A binder faces an awkward chemical problem on the ADP ribosyltransferase domain-containing protein from Flavobacteriales. The site considered here spans helices, strands and loops, and mixes greasy side chains with charged ones. Covering the first kind pushes water away, but covering the second is costly unless the binder supplies polar partners in return.

The target sequence is: MRFHTTKEGYKNFNRALRGEIPMTDFYISQKKLMNQALKKLPTSNHNNSLLYRIEDLSENKISELYVQGSIIKTKGFTSATYSEDAVIEAMRNRPYTVLIRIEGKDGKLIEGLSTLPSEKEILFKSETIFKVEKVGFSPNPEDYMIPIKTIWLKEL

The starting binder is a 119-residue nanobody: QVKLEESGGGLVQAGRSLRLSCAASEHISSDNFMGWFRQAPGKERESVAVIVSGDGWTSYADSVKGRFTISRDNAKKTLYLQMNSLKPEDTAVYYCAANNKNNYRKISWGQGTQVTVSS

Modelled complex:
């Protein structure tokens, strides 16, 4: 079943994984199936590049979730892109407050699972472990003269 | 919505100095940026200098590095641009800017102050 071919289905799935809506037996089964599907994909050669992800989080939430030097375990599936043009397009189409730069390890390129194939998407399984390497600022890809709050993650 | 008011522009001879000030109507969060931008006749507006006060991060355009210094006085809610060794190519309208804390893409702009550098 290609649950993730719809934006609404994928959004609700990750909300359940994060505890924002009930974690039903349906979502438990979908988590298992998604992790199994990702396991069958080859590991992307883009993992050693710093991937791009944006999030729309308050200053307090950023400080709570991302502490420099800490180890975090994600609850949902983490989506990122190797393409600067793709993250700029995302920045133009949705609100954001923070840029996440990811040095991956087992991220998977997902062309057949994405409803937006032009995003050049790398997907990390649920419960992926990351080290927060740095919390600071970097040039914003949308305008290099303007800073953006930046979190550097490394998959362990 | 923050209001920004620039002052300190004028006519100055090349090699001389000028200091721009920008008064903000309210306190700007330590995680937000403030900056100076400029627009010369017939050119696009460009970033000159940007500062984020919470971590001391600054950035300068290559054309002004070593000559211009950006700074903030949080008590006075004022941003400064010290411009030394001015050149005719620095001639432009200089704008103060600050980003909106709730929407990065929403930037508040001042009305601008003219800087003219004569040779």

All structures and binding outcomes here are computed, and none has been measured. Numbering is sequential along each chain, with no antibody scheme applied. Each trial mutates the incumbent, the best design so far. At first that is the starting nanobody, which the modelling cannot place on the target with confidence.

## Trial 1: two positions in CDR2

The V52F and W57F variant is predicted to underperform the incumbent in binding. A small branched side chain and a large indole both become phenyl rings, redistributing hydrophobic bulk in CDR2. Neither design docks convincingly, so there are no reliable contacts to compare.

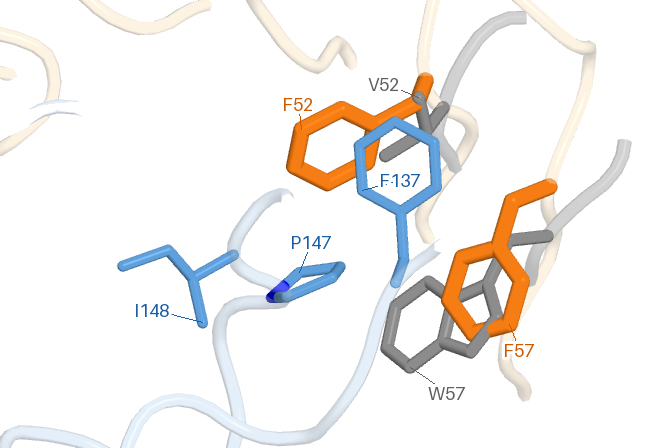
Binder mutations V52F and W57F near target F137, P147 and I148, with old side chains in gray, new ones in orange and target residues in blue. Throughout, dashed lines are the polar contacts of just the one model drawn; only those that persist from model to model count as bonds in the text.

## Trial 2: a charge reversal

After R105E and I107Y, the binder is predicted to bind more loosely. CDR3 swaps a positive charge for a negative one and gains an aromatic ring. The binder's placement remains uncertain, so the loss cannot be traced to a particular repulsion or clash.

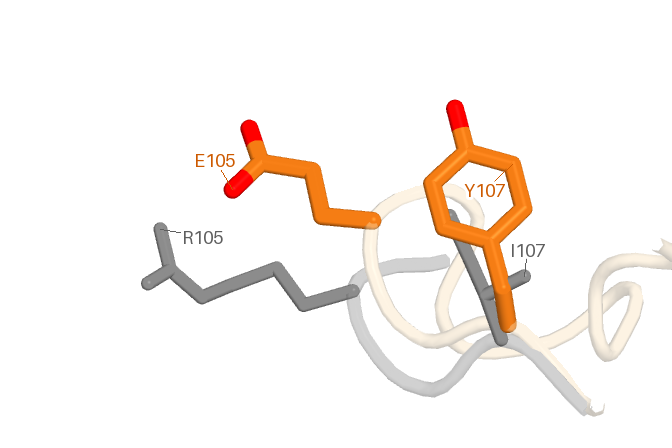
R105E and I107Y, with the old binder laid onto the new pose and no target residue close enough to draw.

## Trial 3: replacing two serines

Binding-wise, the S29P and S59W variant is predicted to be impaired. Proline restricts the CDR1 backbone, tryptophan adds bulk to CDR2, and both remove a hydroxyl. No dependable pose shows which change matters.

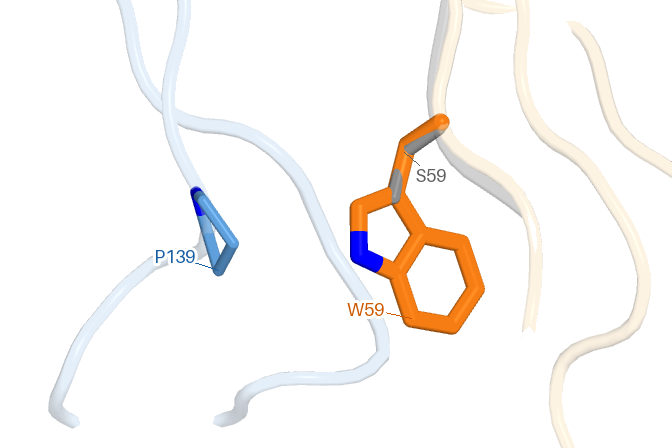
S59W near target P139, with the old binder laid onto the new pose.

## Trial 4: smaller hydrophobic side chains

The complex formed with the binder bearing F33L and W57Y is expected to be looser than the incumbent's. CDR1 loses a ring and CDR2 gets a smaller one. Less hydrophobic surface could mean less to bury, but without a settled pose that is a guess.

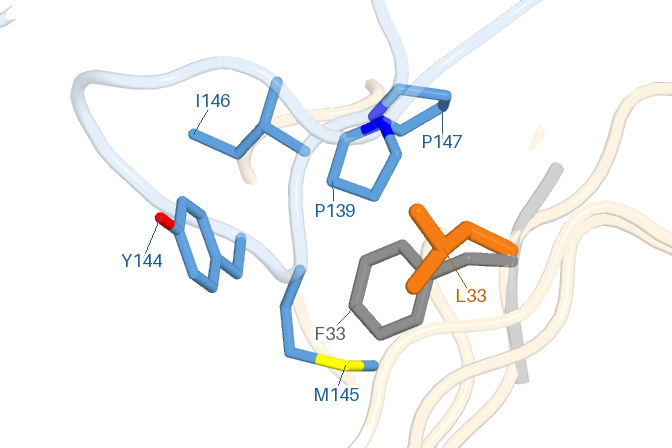
F33L near target P139 and Y144 through P147, with the old binder laid onto the new pose.

## Trial 5: moving bulk between loops

With D31E, F33W, Y104L and R105S, predicted binding is diminished. CDR1 gets a longer acid and a larger ring, while CDR3 gives up a ring and a positive charge. The four effects cannot be separated, and the binder still has no clear position.

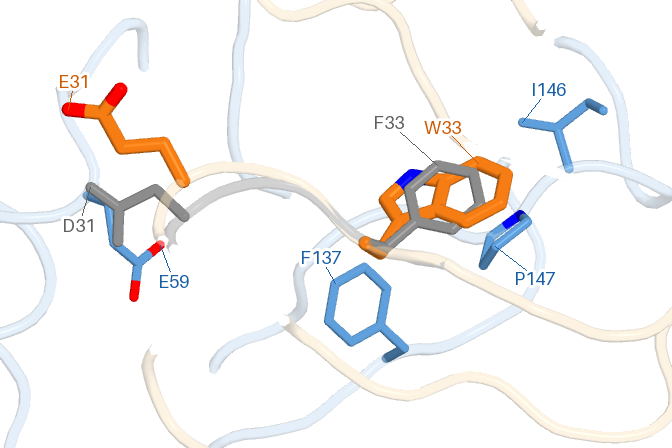
D31E and F33W near target E59, F137, I146 and P147, with the old binder laid onto the new pose.

## Trial 6: a less polar CDR3

The variant carrying V50N, Y104F, R105M and I107L falls short of the incumbent in predicted binding. CDR3 sheds a hydroxyl and a charge, and CDR2 gains an amide in place of a valine. This reshuffling of polarity yields no trustworthy interface to interpret.

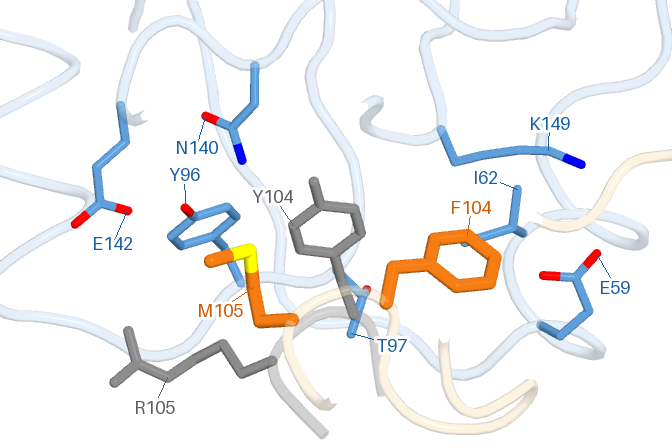
Y104F and R105M near target residues including E59, Y96, E142 and K149, with the old binder laid onto the new pose.

## Trial 7: modest changes in CDR1 and CDR2

After S29G, F33Y, V52L and D55S, the binder is expected to hold the target less tightly. CDR1 gains flexibility and a phenol, while CDR2 gains a little bulk and loses an acid. The docking is too uncertain to supply a reason.

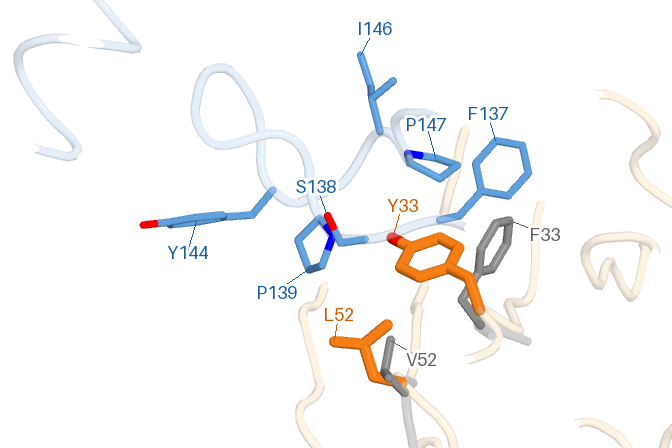
F33Y and V52L near target residues including F137, I146 and P147, with the old binder laid onto the new pose.

## Trial 8: a leucine and an asparagine

For the F33L and R105N variant, modelled binding is impaired. A flat ring in CDR1 becomes a branched chain, and a long cation in CDR3 becomes a short neutral amide. Neither can be assigned a reliable partner on the target.

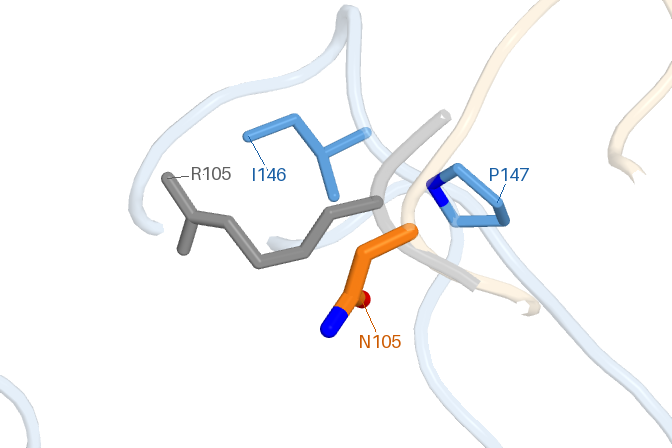
R105N near target I146 and P147, with the old binder laid onto the new pose.

## Trial 9: a leucine and a serine

With F33L and D55S, the complex is computed to be looser than the incumbent's. The CDR1 leucine is now paired with the removal of a negative charge from CDR2, and the binder again finds no definite orientation.

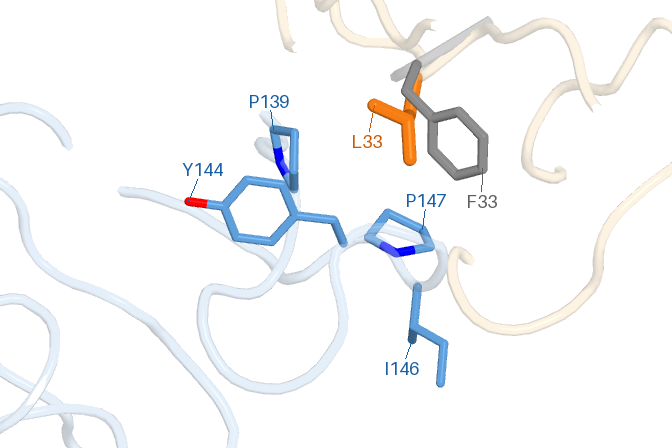
F33L near target P139, Y144, I146 and P147, with the old binder laid onto the new pose.

## Trial 10: longer polar groups, smaller hydrophobes

Mutating S29Q, F33L, D55E and W57F together diminishes predicted binding. Two polar side chains reach farther and two aromatic ones shrink, without producing a credible pose. Every variant containing F33L has lost, which hints that the ring is useful, though that mutation never appears alone.

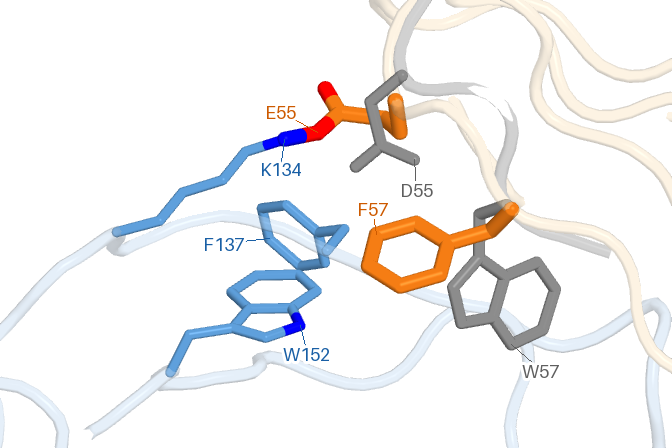
W57F and D55E near target K134, F137 and W152, with the old binder laid onto the new pose.

## Trial 11: an isoleucine and an arginine

The T58I and I107R variant is predicted to outperform the incumbent by a wide margin, and takes its place. The binder now has a pose that can be read. Yet I58 in CDR2 makes no lasting contact with the target, and R107 in CDR3 only grazes target I146.

Those contacts do not explain so large a gain. The mutations may influence how the loops sit, or the added positive charge may suit the acidic residues around the site. Neither mutation can be credited separately.

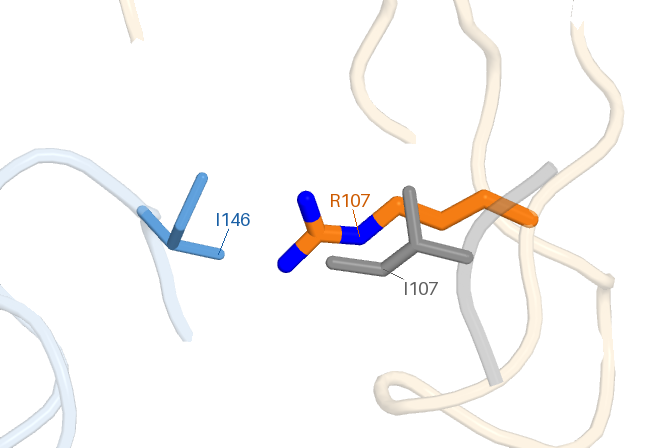
I107R beside target I146.

## Trial 12: rearranging charges

After S30R, N99S, K101D and N102G, the binder is predicted to bind more tightly, and all four are carried forward. In CDR1, S30 only brushed target F137, whereas the longer R30 also reaches toward E59 on a target helix, a natural partner for a positive charge.

In CDR3, position 99 stays out of steady contact. Position 101 trades a faint touch on target E59 for one on T97, and position 102, previously just touching T97, now skims Y96 too. Elsewhere, binder W57 gains packing against target I146. That extra hydrophobic burial may contribute, but no single mutation can claim it.

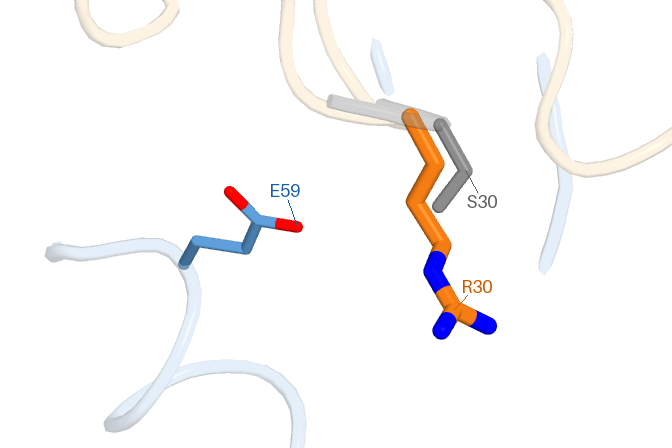
S30R beside target E59.

## Trial 13: a proline and an isoleucine

Binding-wise, the G56P and N100I variant is predicted to be improved, and it becomes the incumbent. Neither position holds a steady target contact before or after. However, binder S59 gains a hydrogen bond to the backbone of target M145, while binder R105 loses one to the backbone of target M91.

The benefit is probably indirect. Proline allows far fewer backbone shapes than glycine and could steady CDR2, although N100I in CDR3 might equally be responsible.

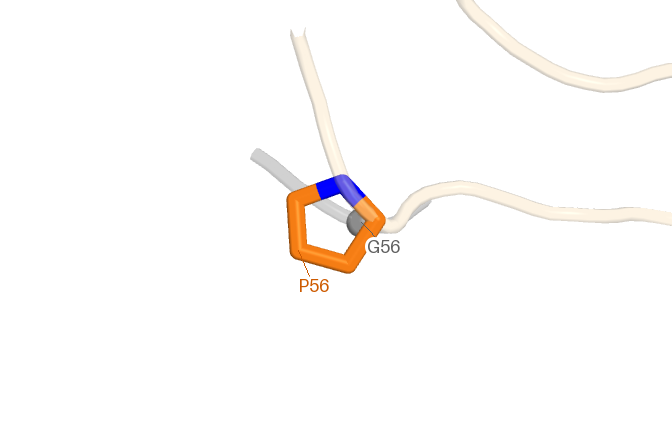
G56P, with no target residue close enough to draw.

## Trial 14: a ring removed and a ring added

The complex with the binder bearing F33V and G102Y is expected to be far looser than the incumbent's. Binder F33 lies against target I146 and P147, but the smaller valine keeps only P147. Binder G102 had slight contact with target Y96 and T97, while Y102 hydrogen-bonds to E59 and presses against E59, I62, T97 and K149. Binder D55 also gains a hydrogen bond to the backbone of target F137.

These additions come at a price. In the incumbent, binder R30 rests against target E59, forms a salt bridge with it and hydrogen-bonds to S63, and those interactions disappear. The tyrosine may crowd the arginine out, the valine may leave the hydrophobic patch poorly covered, or both. New contacts need weighing against whatever they displace.

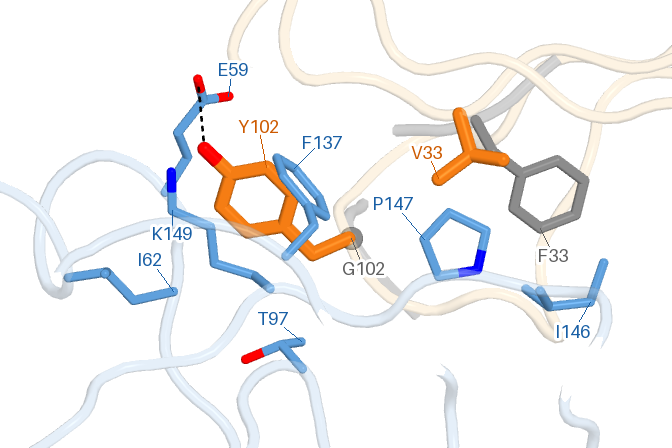
G102Y and F33V among target residues including E59, T97, I146, P147 and K149.

## Trial 15: replacing two arginines

With R30S and R107Y, predicted binding is greatly diminished, so the incumbent stays. Serine is short and uncharged, and it loses all of R30's links to target E59 and S63, keeping just a light touch on F137. Binder Y107 grazes target I146 much as R107 did. Binder D31 stops packing on target F137, and binder R105 regains its hydrogen bond to the M91 backbone.

The lost grip on the helix is the visible suspect. Still, the variant removes two positive charges, and the effect of position 107 may be larger than its contacts suggest.

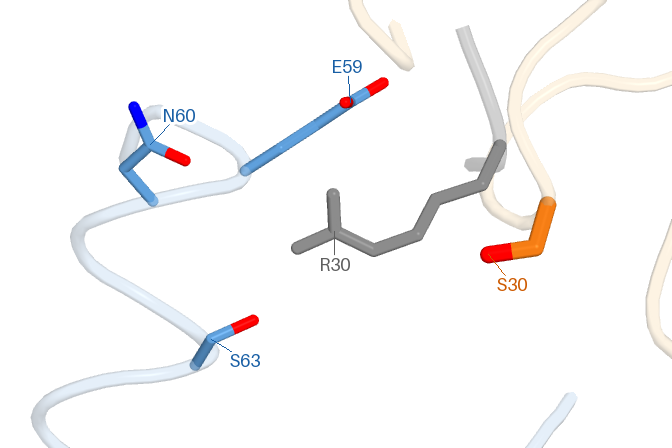
R30S beside target E59, N60 and S63.

## Trial 16: changes in all three loops

The R30K, D55M, S59P and R107V variant is predicted to bind far worse than the incumbent, and is dropped. It no longer docks reliably, so only the old contacts can guide interpretation.

Lysine keeps R30's charge but lacks the broad guanidinium that serves both target E59 and S63. Methionine replaces an aspartate that lay against target F137. Proline has neither a hydroxyl nor a backbone NH, so it probably cannot reproduce binder S59's hydrogen bond to target M145. Valine removes the charge near target I146. Any of these could contribute.

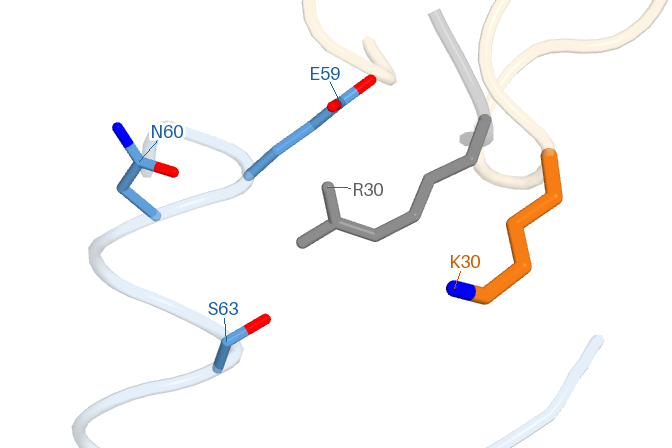
R30K beside target E59, N60 and S63.

## Trial 17: a serine and a tryptophan

After R30S and F33W, the binder is predicted to bind about as before, and the incumbent is kept. Binder S30 again gives up the bonds to target E59 and S63 and merely brushes F137. W33 covers target I146 and P147, as F33 does, and binder Y104 gains packing against target D143.

R30 is therefore dispensable in at least this setting. The larger ring may make up for its absence, or much of the loss in trial 15 may have come from R107Y. Without single mutations, both readings stand.

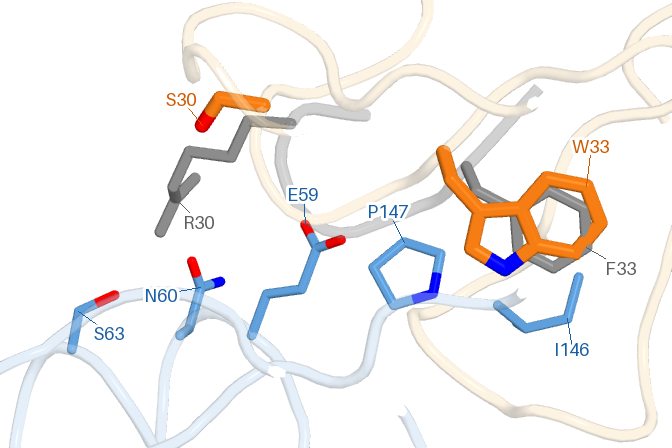
R30S and F33W with target E59, N60, S63, I146 and P147.

## What this target asks of a binder

The best design comes from trial 13 and carries S30R, G56P, T58I, N99S, N100I, K101D, N102G and I107R. It is predicted to bind far better than the starting nanobody, with a moderately confident interface.

Its sequence is: QVKLEESGGGLVQAGRSLRLSCAASEHISRDNFMGWFRQAPGKERESVAVIVSGDPWISYADSVKGRFTISRDNAKKTLYLQMNSLKPEDTAVYYCAASIDGNYRKRSWGQGTQVTVSS

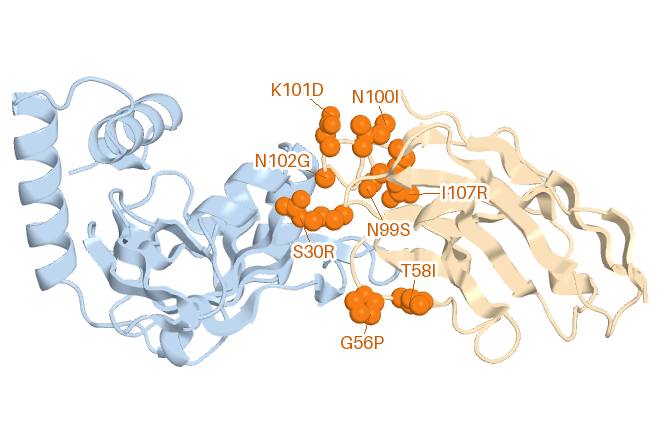
The final complex, with the target in pale blue, the binder in pale orange and side chains that differ from the start as orange spheres.

The predictions favor aromatic and aliphatic cover for the target's hydrophobic patch, formed by F137 and M145 through I148. Binder F33, W57 and Y104 each lie against I146 and P147, with W57 extending to F137 and S138, and Y104 to I148. Binder V50 and V52 add packing on P147, V52 and D55 on F137, and framework residues F37 and S47 on I146 and M145 respectively. Position 33 appears to want a ring, either phenylalanine or, alongside R30S, tryptophan.

Around that patch, the model pairs polar groups. Binder S59 and Y104 hydrogen-bond to the target backbone at M145 and K149. Binder D31 forms a salt bridge with target K149, despite sitting close to the like-charged E59, and binder R105 forms one with target E142. On the helix, binder S29 and R30 engage target E59, and R30 also reaches S63, though it is not essential in every variant.

The predictions also favor keeping I58 with R107, and P56 with I100, even though these hardly touch the target, if at all. They argue against shrinking position 33, putting a bulky ring at 102, placing proline at binder position 59 or replacing R107. Each of those changes is tested only in combination, so these are cautions about likely liabilities.